# Nanobody substitutions against an anti-sigma factor antagonist

Target, an anti-sigma factor antagonist: MTVSGVGVLPFEVREHASGQEVEISGRIDVRSVPDVRLLLHEVIDTGTGDVLLNLADAEIGDATGLGVLVEAFNRARRAGRRLAVVDMTDRTERLLRASRLERALVHRPAGDSASGAPTAATVAPLTA

Starting nanobody, numbered sequentially along its chain: EVQLVESGGGLVQPGRSLTLSCAASGFTFSIFGGGWYRQAPGKQRELVAAIFGDFTMYADSVKGRFTISRDNAKNSIYLQMNSLRPEDTALYYCARIYSSNFEDGPDYWGQGTQVTVSS

Predicted structure:
């Protein structure tokens, strides 16, 4: 099996009732941003509902990597869609807070997650 | 409801060309990937070509002869098959691909369209 194309970070797409979830793995930085931008723009421009970004296995590696998330957020807003990060490492969360982007970008469940993992279906990753 | 509908199969002579089409509903190929698989009698189903984002993949046996493409406006993918050989005879399936790691395989299949290459 031969793969043709440019090197792109691993990603998966999942459907939810509220929209689409995109999981991106690996390092988001100046080298990968062109591909991440294309992916996110395509999802934002052609999908419906929320755009849910899962960064649990991603690392924001530089300012350009942070910038592409801001670009995507603003593009989603202009398209009337909500873009939010629904999972991330503690390091990424601290970076977003330090950059004053947490309130804009980080998804907060409407309900309390006091039960930790009430059920796999209720708290489980946003998967189809 | 996710649906994938293949068309364009048929009987053709060796060396000729054929274009397969797959129209999707219930999702968009602009967000998910798409792929063409085939199964010849007595053989396992094998990946022929896949497209996801800017990535394409081809089986070695078809590289240079087959081309996968996507039309987002029609929510369709296509397989252009040139220089057809008798060993390309198979039932061809359209499939939805959810992961950029193609080894994870597709999550939805069409019903298939038959391609027969014979003299």

All structures and effects on binding are computed estimates, untested by experiment.

## 1. D104K

Does the binder substitution D104K improve binding to the target?

Prediction: Yes, greatly. The starting design has no reliable pose, whereas the mutant docks with K104, in CDR3, forming a salt bridge to target E12. Reversing the charge probably turns repulsion into attraction. This mutant becomes the template, the best design so far and the basis for further substitutions.

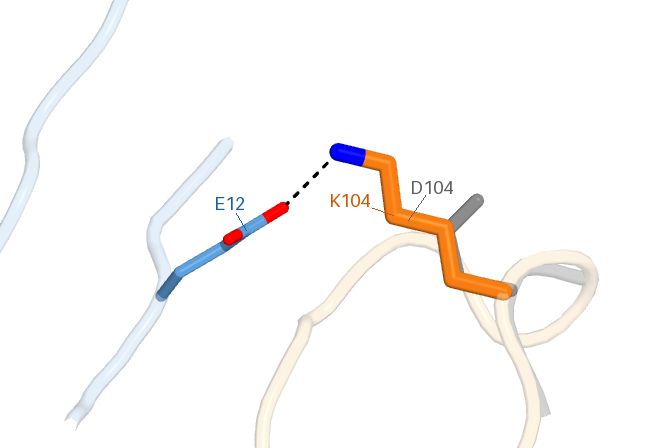
D104K beside target E12, with the old side chain gray, the new one orange and the target blue. Only one of the repeated predictions is pictured each time, with dashes for its possible hydrogen bonds; the description keeps to bonds found in a majority of the models.

## 2. F52L

What does F52L mean for binding?

Prediction: Decline, and a steep one. F52 in CDR2 rests against target F11, and with leucine the binder cannot be placed with confidence. An aromatic ring may be needed to pair with the target's ring.

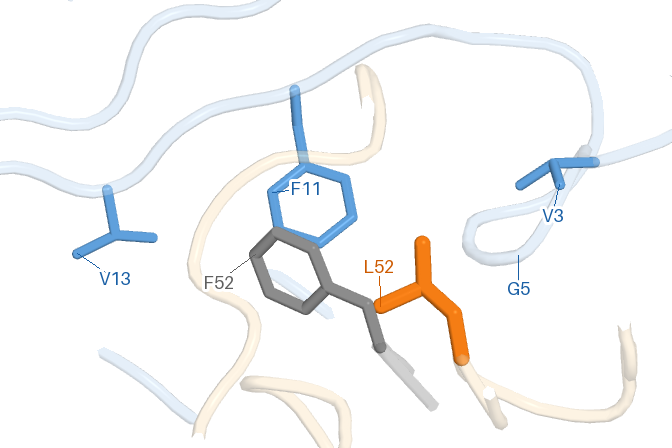
F52L with target V3, G5, F11 and V13.

## 3. R96I

Is the R96I mutant a poorer binder than the template?

Prediction: Yes, far poorer. R96 in CDR3 forms a salt bridge with target E15, which uncharged isoleucine cannot do. No dependable pose remains, suggesting that this charge pair anchors the loop.

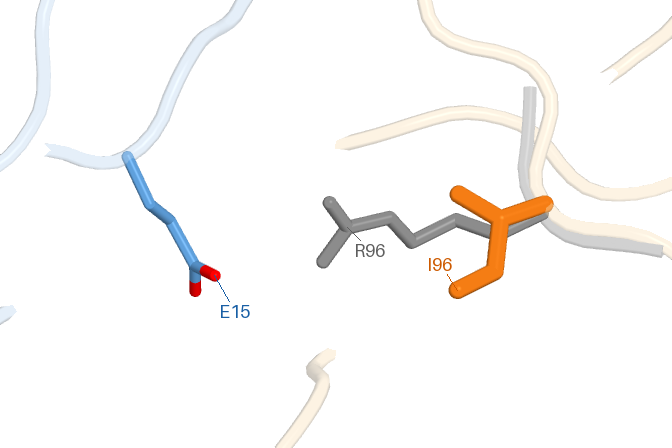
R96I laid onto the template's pose, near target E15.

## 4. S99N

Gain, loss or no change from S99N?

Prediction: Loss. At this CDR3 position, both serine and asparagine touch target E12 and hydrogen-bond to it. The mutant even adds contacts from binder F55 to target G7 and from binder D60 to the backbone of target M1, so the contacts do not explain the loss.

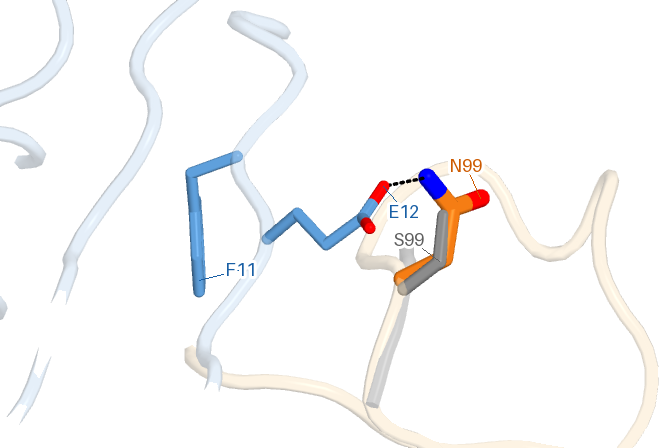
S99N with target F11 and E12.

## 5. F32Y

Does F32Y impair binding to the target?

Prediction: Yes, severely. F32 in CDR1 lies against target V13 and E15, while the mutant has no convincing pose. Tyrosine adds only a hydroxyl, so the site may lack either room or a polar partner for it.

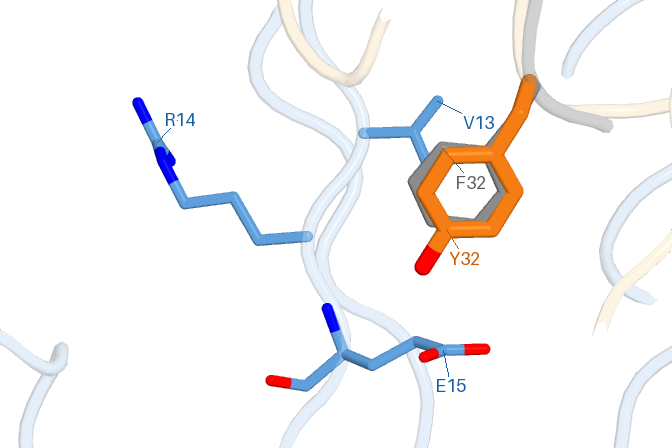
F32Y laid onto the template's pose, with target V13, R14 and E15.

## 6. S99G

Does S99G improve binding?

Prediction: No, it makes binding much worse. Glycine removes the side chain that hydrogen-bonds to target E12, and the binder's placement becomes uncertain. Extra flexibility in CDR3 may add to the cost.

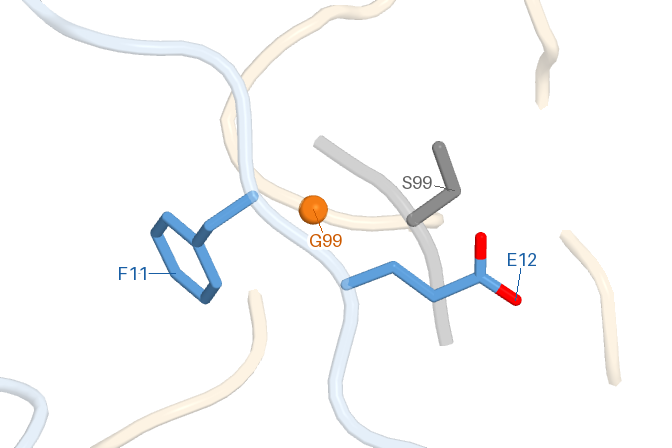
S99G with target F11 and E12.

## 7. M57A

Which verdict describes the effect of M57A on binding?

Prediction: Improvement. M57 in CDR2 makes no consistent target contact, but alanine nestles against target M1 and V3. The small side chain plausibly lets the target's N-terminal segment lie closer. M57A joins the template.

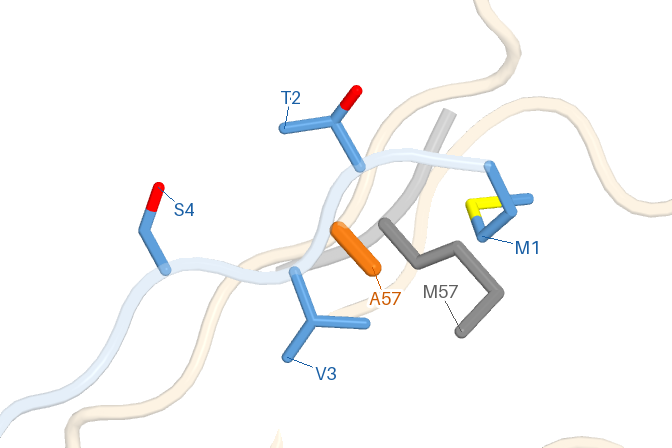
M57A with target M1, T2, V3 and S4.

## 8. S100I

Is the S100I mutant a poorer binder than the template?

Prediction: Yes, much poorer. S100 in CDR3 sits against target F11 and hydrogen-bonds to its backbone through both main chain and side chain. Isoleucine yields no reliable pose, perhaps because it lacks the hydroxyl and crowds the backbone pairing.

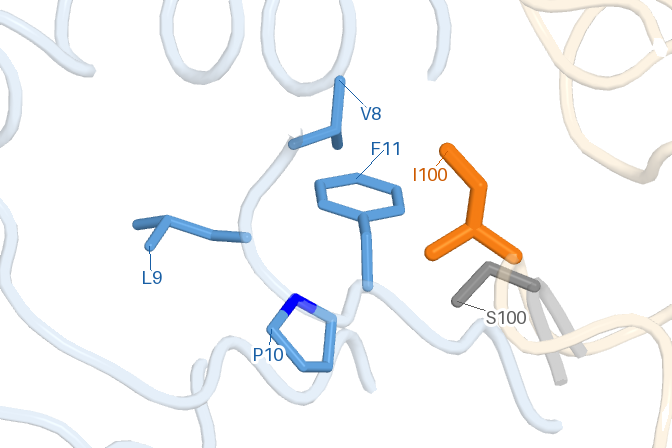
S100I with target V8, L9, P10 and F11.

## 9. S99K

Gain, loss or no change from S99K?

Prediction: A large loss. Lysine might seem to suit target E12, serine's hydrogen-bond partner, yet no trustworthy pose emerges. Together with the asparagine and glycine mutants, this suggests that the position needs a very small polar side chain.

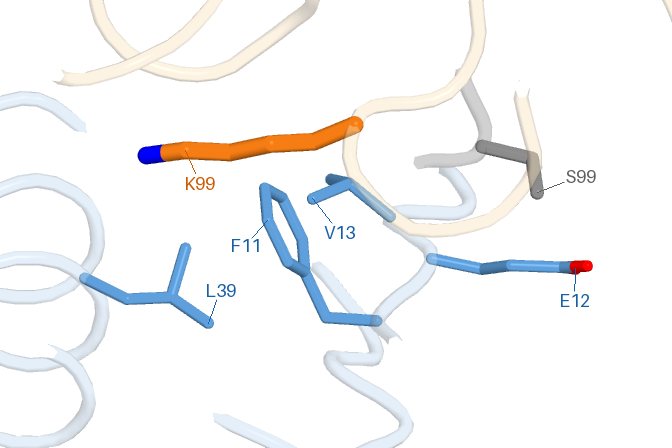
S99K laid onto the template's pose, with target F11, E12, V13 and L39.

## 10. A57I

Does A57I impair binding?

Prediction: Yes, binding is impaired. Isoleucine keeps alanine's contacts with target M1 and V3 and also reaches T2, so lost contact is not the explanation. Since alanine outperforms methionine too, space here is probably tight.

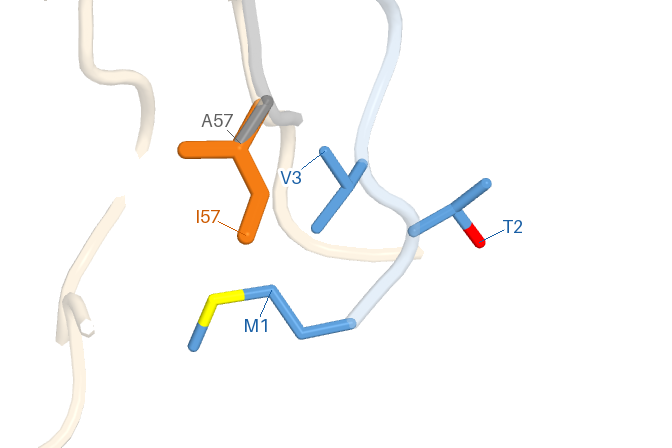
A57I with target M1, T2 and V3.

## 11. G26Q

Does G26Q improve binding to the target?

Prediction: No, it is roughly neutral. Either residue at this CDR1 position only grazes target E15, consistent with a place at the rim. A new contact between binder F52 and target V13 brings no clear benefit, and the template keeps G26.

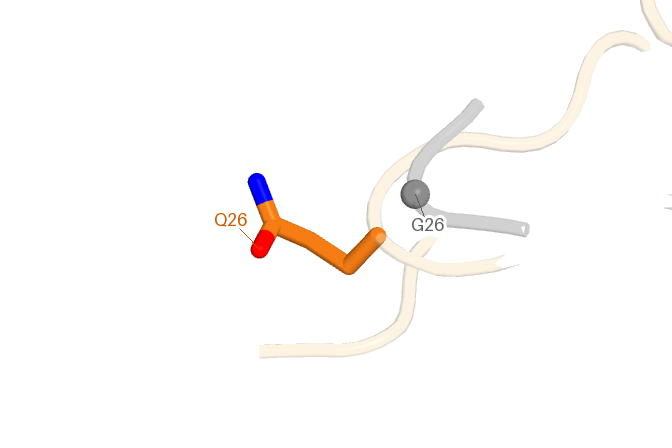
G26Q, with no target residue close enough to be drawn.

## 12. F55R

What is the binding consequence of F55R?

Prediction: Improvement. F55 in CDR2 leans on target S4, G5 and V8. Arginine instead meets target F11 and hydrogen-bonds to the backbone of target L9, a polar link that may explain the gain. Binder S30 and D54 also pick up packing against target T46 and L38, respectively. F55R is carried forward.

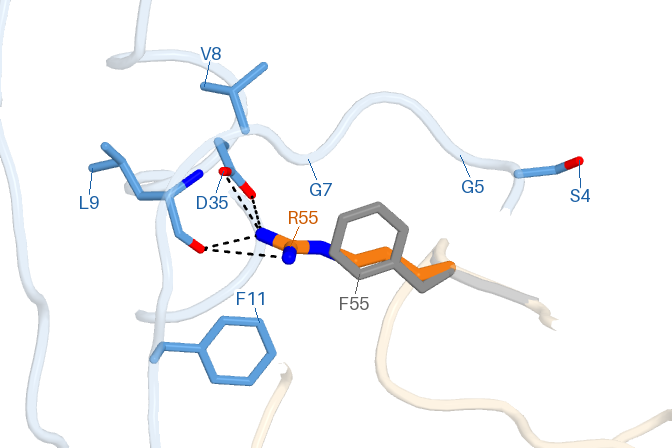
F55R, with the old binder laid onto the new pose, among target S4, G5, G7, V8, L9, F11 and D35.

## 13. S30G, I31S, Y58W and Y98N

Is the mutant combining S30G, I31S, Y58W and Y98N a poorer binder than the template?

Prediction: Yes, far poorer. In the template, binder S30 hydrogen-bonds to target T46, binder I31 touches target Q20 and V43, and binder Y98 lies against target E12 while pairing with the V13 backbone. None of their replacements holds a steady contact. The pose shifts, the backbone at binder position 58 trades target T2 for T122, and binder S99 loses its hydrogen bond to target E12. No single substitution can be blamed.

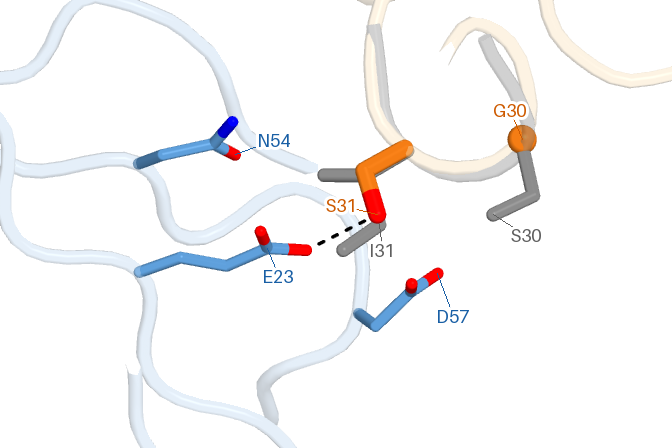
I31S and S30G, with the old binder laid onto the new pose, near target E23, N54 and D57.

## 14. T56Q, Y98K, S99Y and D107G

Gain, loss or no change from T56Q, Y98K, S99Y and D107G together?

Prediction: A heavy loss. In the template, binder T56 and Y98 pair with the backbones of target S4 and V13, binder S99 bonds to target E12, and binder D107 has no lasting contact. The mutant cannot be reliably placed. Earlier mutants make S99Y a suspect, but its effect is not isolated.

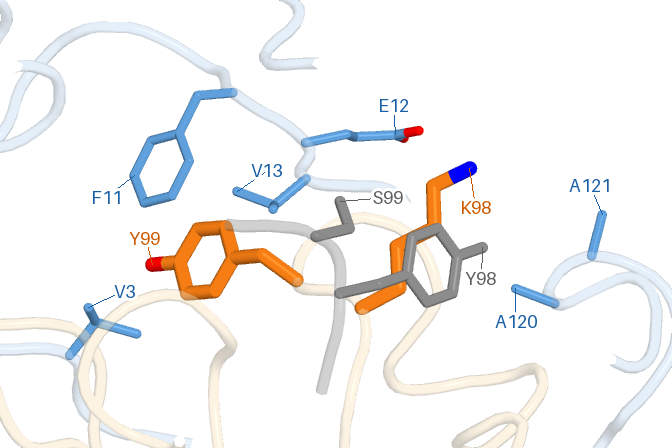
S99Y and Y98K laid onto the template's pose, with target V3, F11, E12, V13, A120 and A121.

## 15. T28K, S30D, G53L and Y58W

Does combining T28K, S30D, G53L and Y58W impair binding?

Prediction: No, it improves binding. In CDR2, L53 reaches target F11, L39 and E42, where glycine had no steady contact. Binder W58 keeps the backbone bond to target T2 and adds packing against T2 and S4, while binder F102 gains target M1. In CDR1, K28 rests on target T46, which threonine only brushed. Binder D30 still touches T46 but loses serine's hydrogen bond and sits against the like-charged target E42. Added nonpolar packing may outweigh that repulsion, though the credit cannot be divided. All four enter the template.

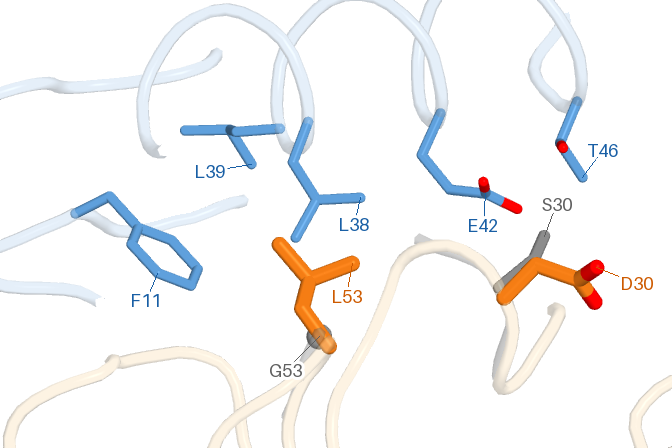
S30D and G53L with target F11, L38, L39, E42 and T46.

## 16. K28R, F32M, R96S and E103D

Do K28R, F32M, R96S and E103D together improve binding?

Prediction: No, they make binding much worse. Binder S96 loses the salt bridge to target E15, and binder R28 only skims target E15 and T46. Binder M32 keeps contact with target V13, R14 and E15, and position 103 still just grazes target M1. Elsewhere, binder D30 leaves target E42, binder I31 trades target V43 for Q20, and binder Y98 gains target R14. The lost salt bridge is a likely contributor, given R96I, but the other substitutions may share responsibility.

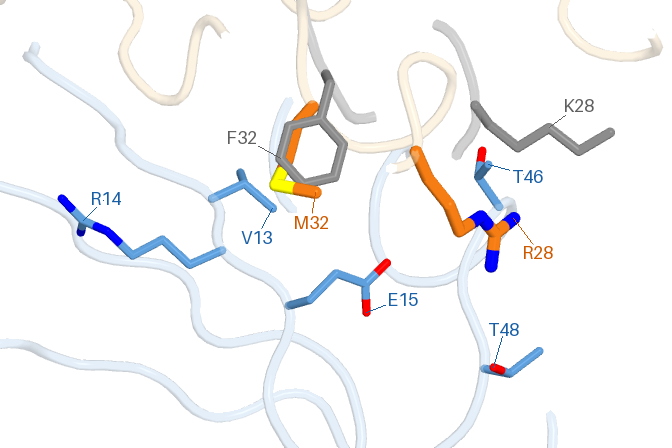
F32M and K28R with target V13, R14, E15, T46 and T48.

## What this target wants from a binder

Mutant 15 is the best overall and is predicted to bind far better than the start. It carries T28K, S30D, G53L, F55R, M57A, Y58W and D104K.

Its sequence: EVQLVESGGGLVQPGRSLTLSCAASGFKFDIFGGGWYRQAPGKQRELVAAIFLDRTAWADSVKGRFTISRDNAKNSIYLQMNSLRPEDTALYYCARIYSSNFEKGPDYWGQGTQVTVSS

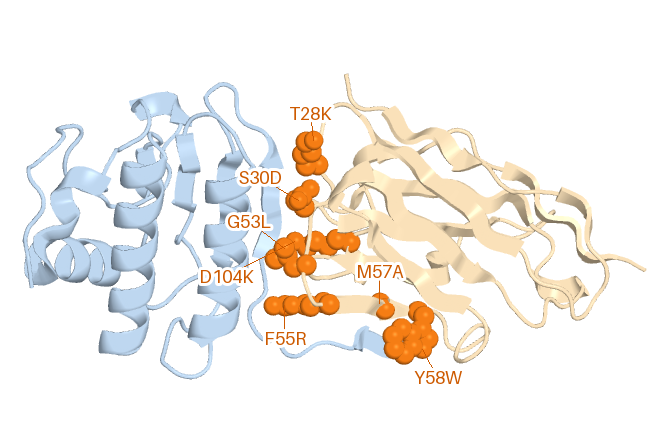
The final complex, with the target pale blue, the binder pale orange and side chains that differ from the start as orange spheres.

The predictions favor a CDR3 that follows the target strand from F11 to E15. Positive side chains at binder positions 96 and 104 meet target E15 and E12, binder Y98 and S100 pair with the strand's backbone, and serines at 99 and 100 supply compact hydrogen bonds.

They also favor phenylalanine at binder positions 32 and 52 against that strand, and arginine at 55, which in the final model bonds to the target L9 backbone and forms a salt bridge with target D35. Binder positions 56 and 58 pair with the target's N-terminal backbone, with a small alanine preferred between them. Binder K28, D30, L53 and W58 add packing but are supported only as a group.

The changes expected to weaken binding, and so to avoid, are an acidic residue at binder position 104, loss of the charge at 96, replacement of either serine at 99 or 100, bulk at 57, and even the modest substitutions F32Y and F52L.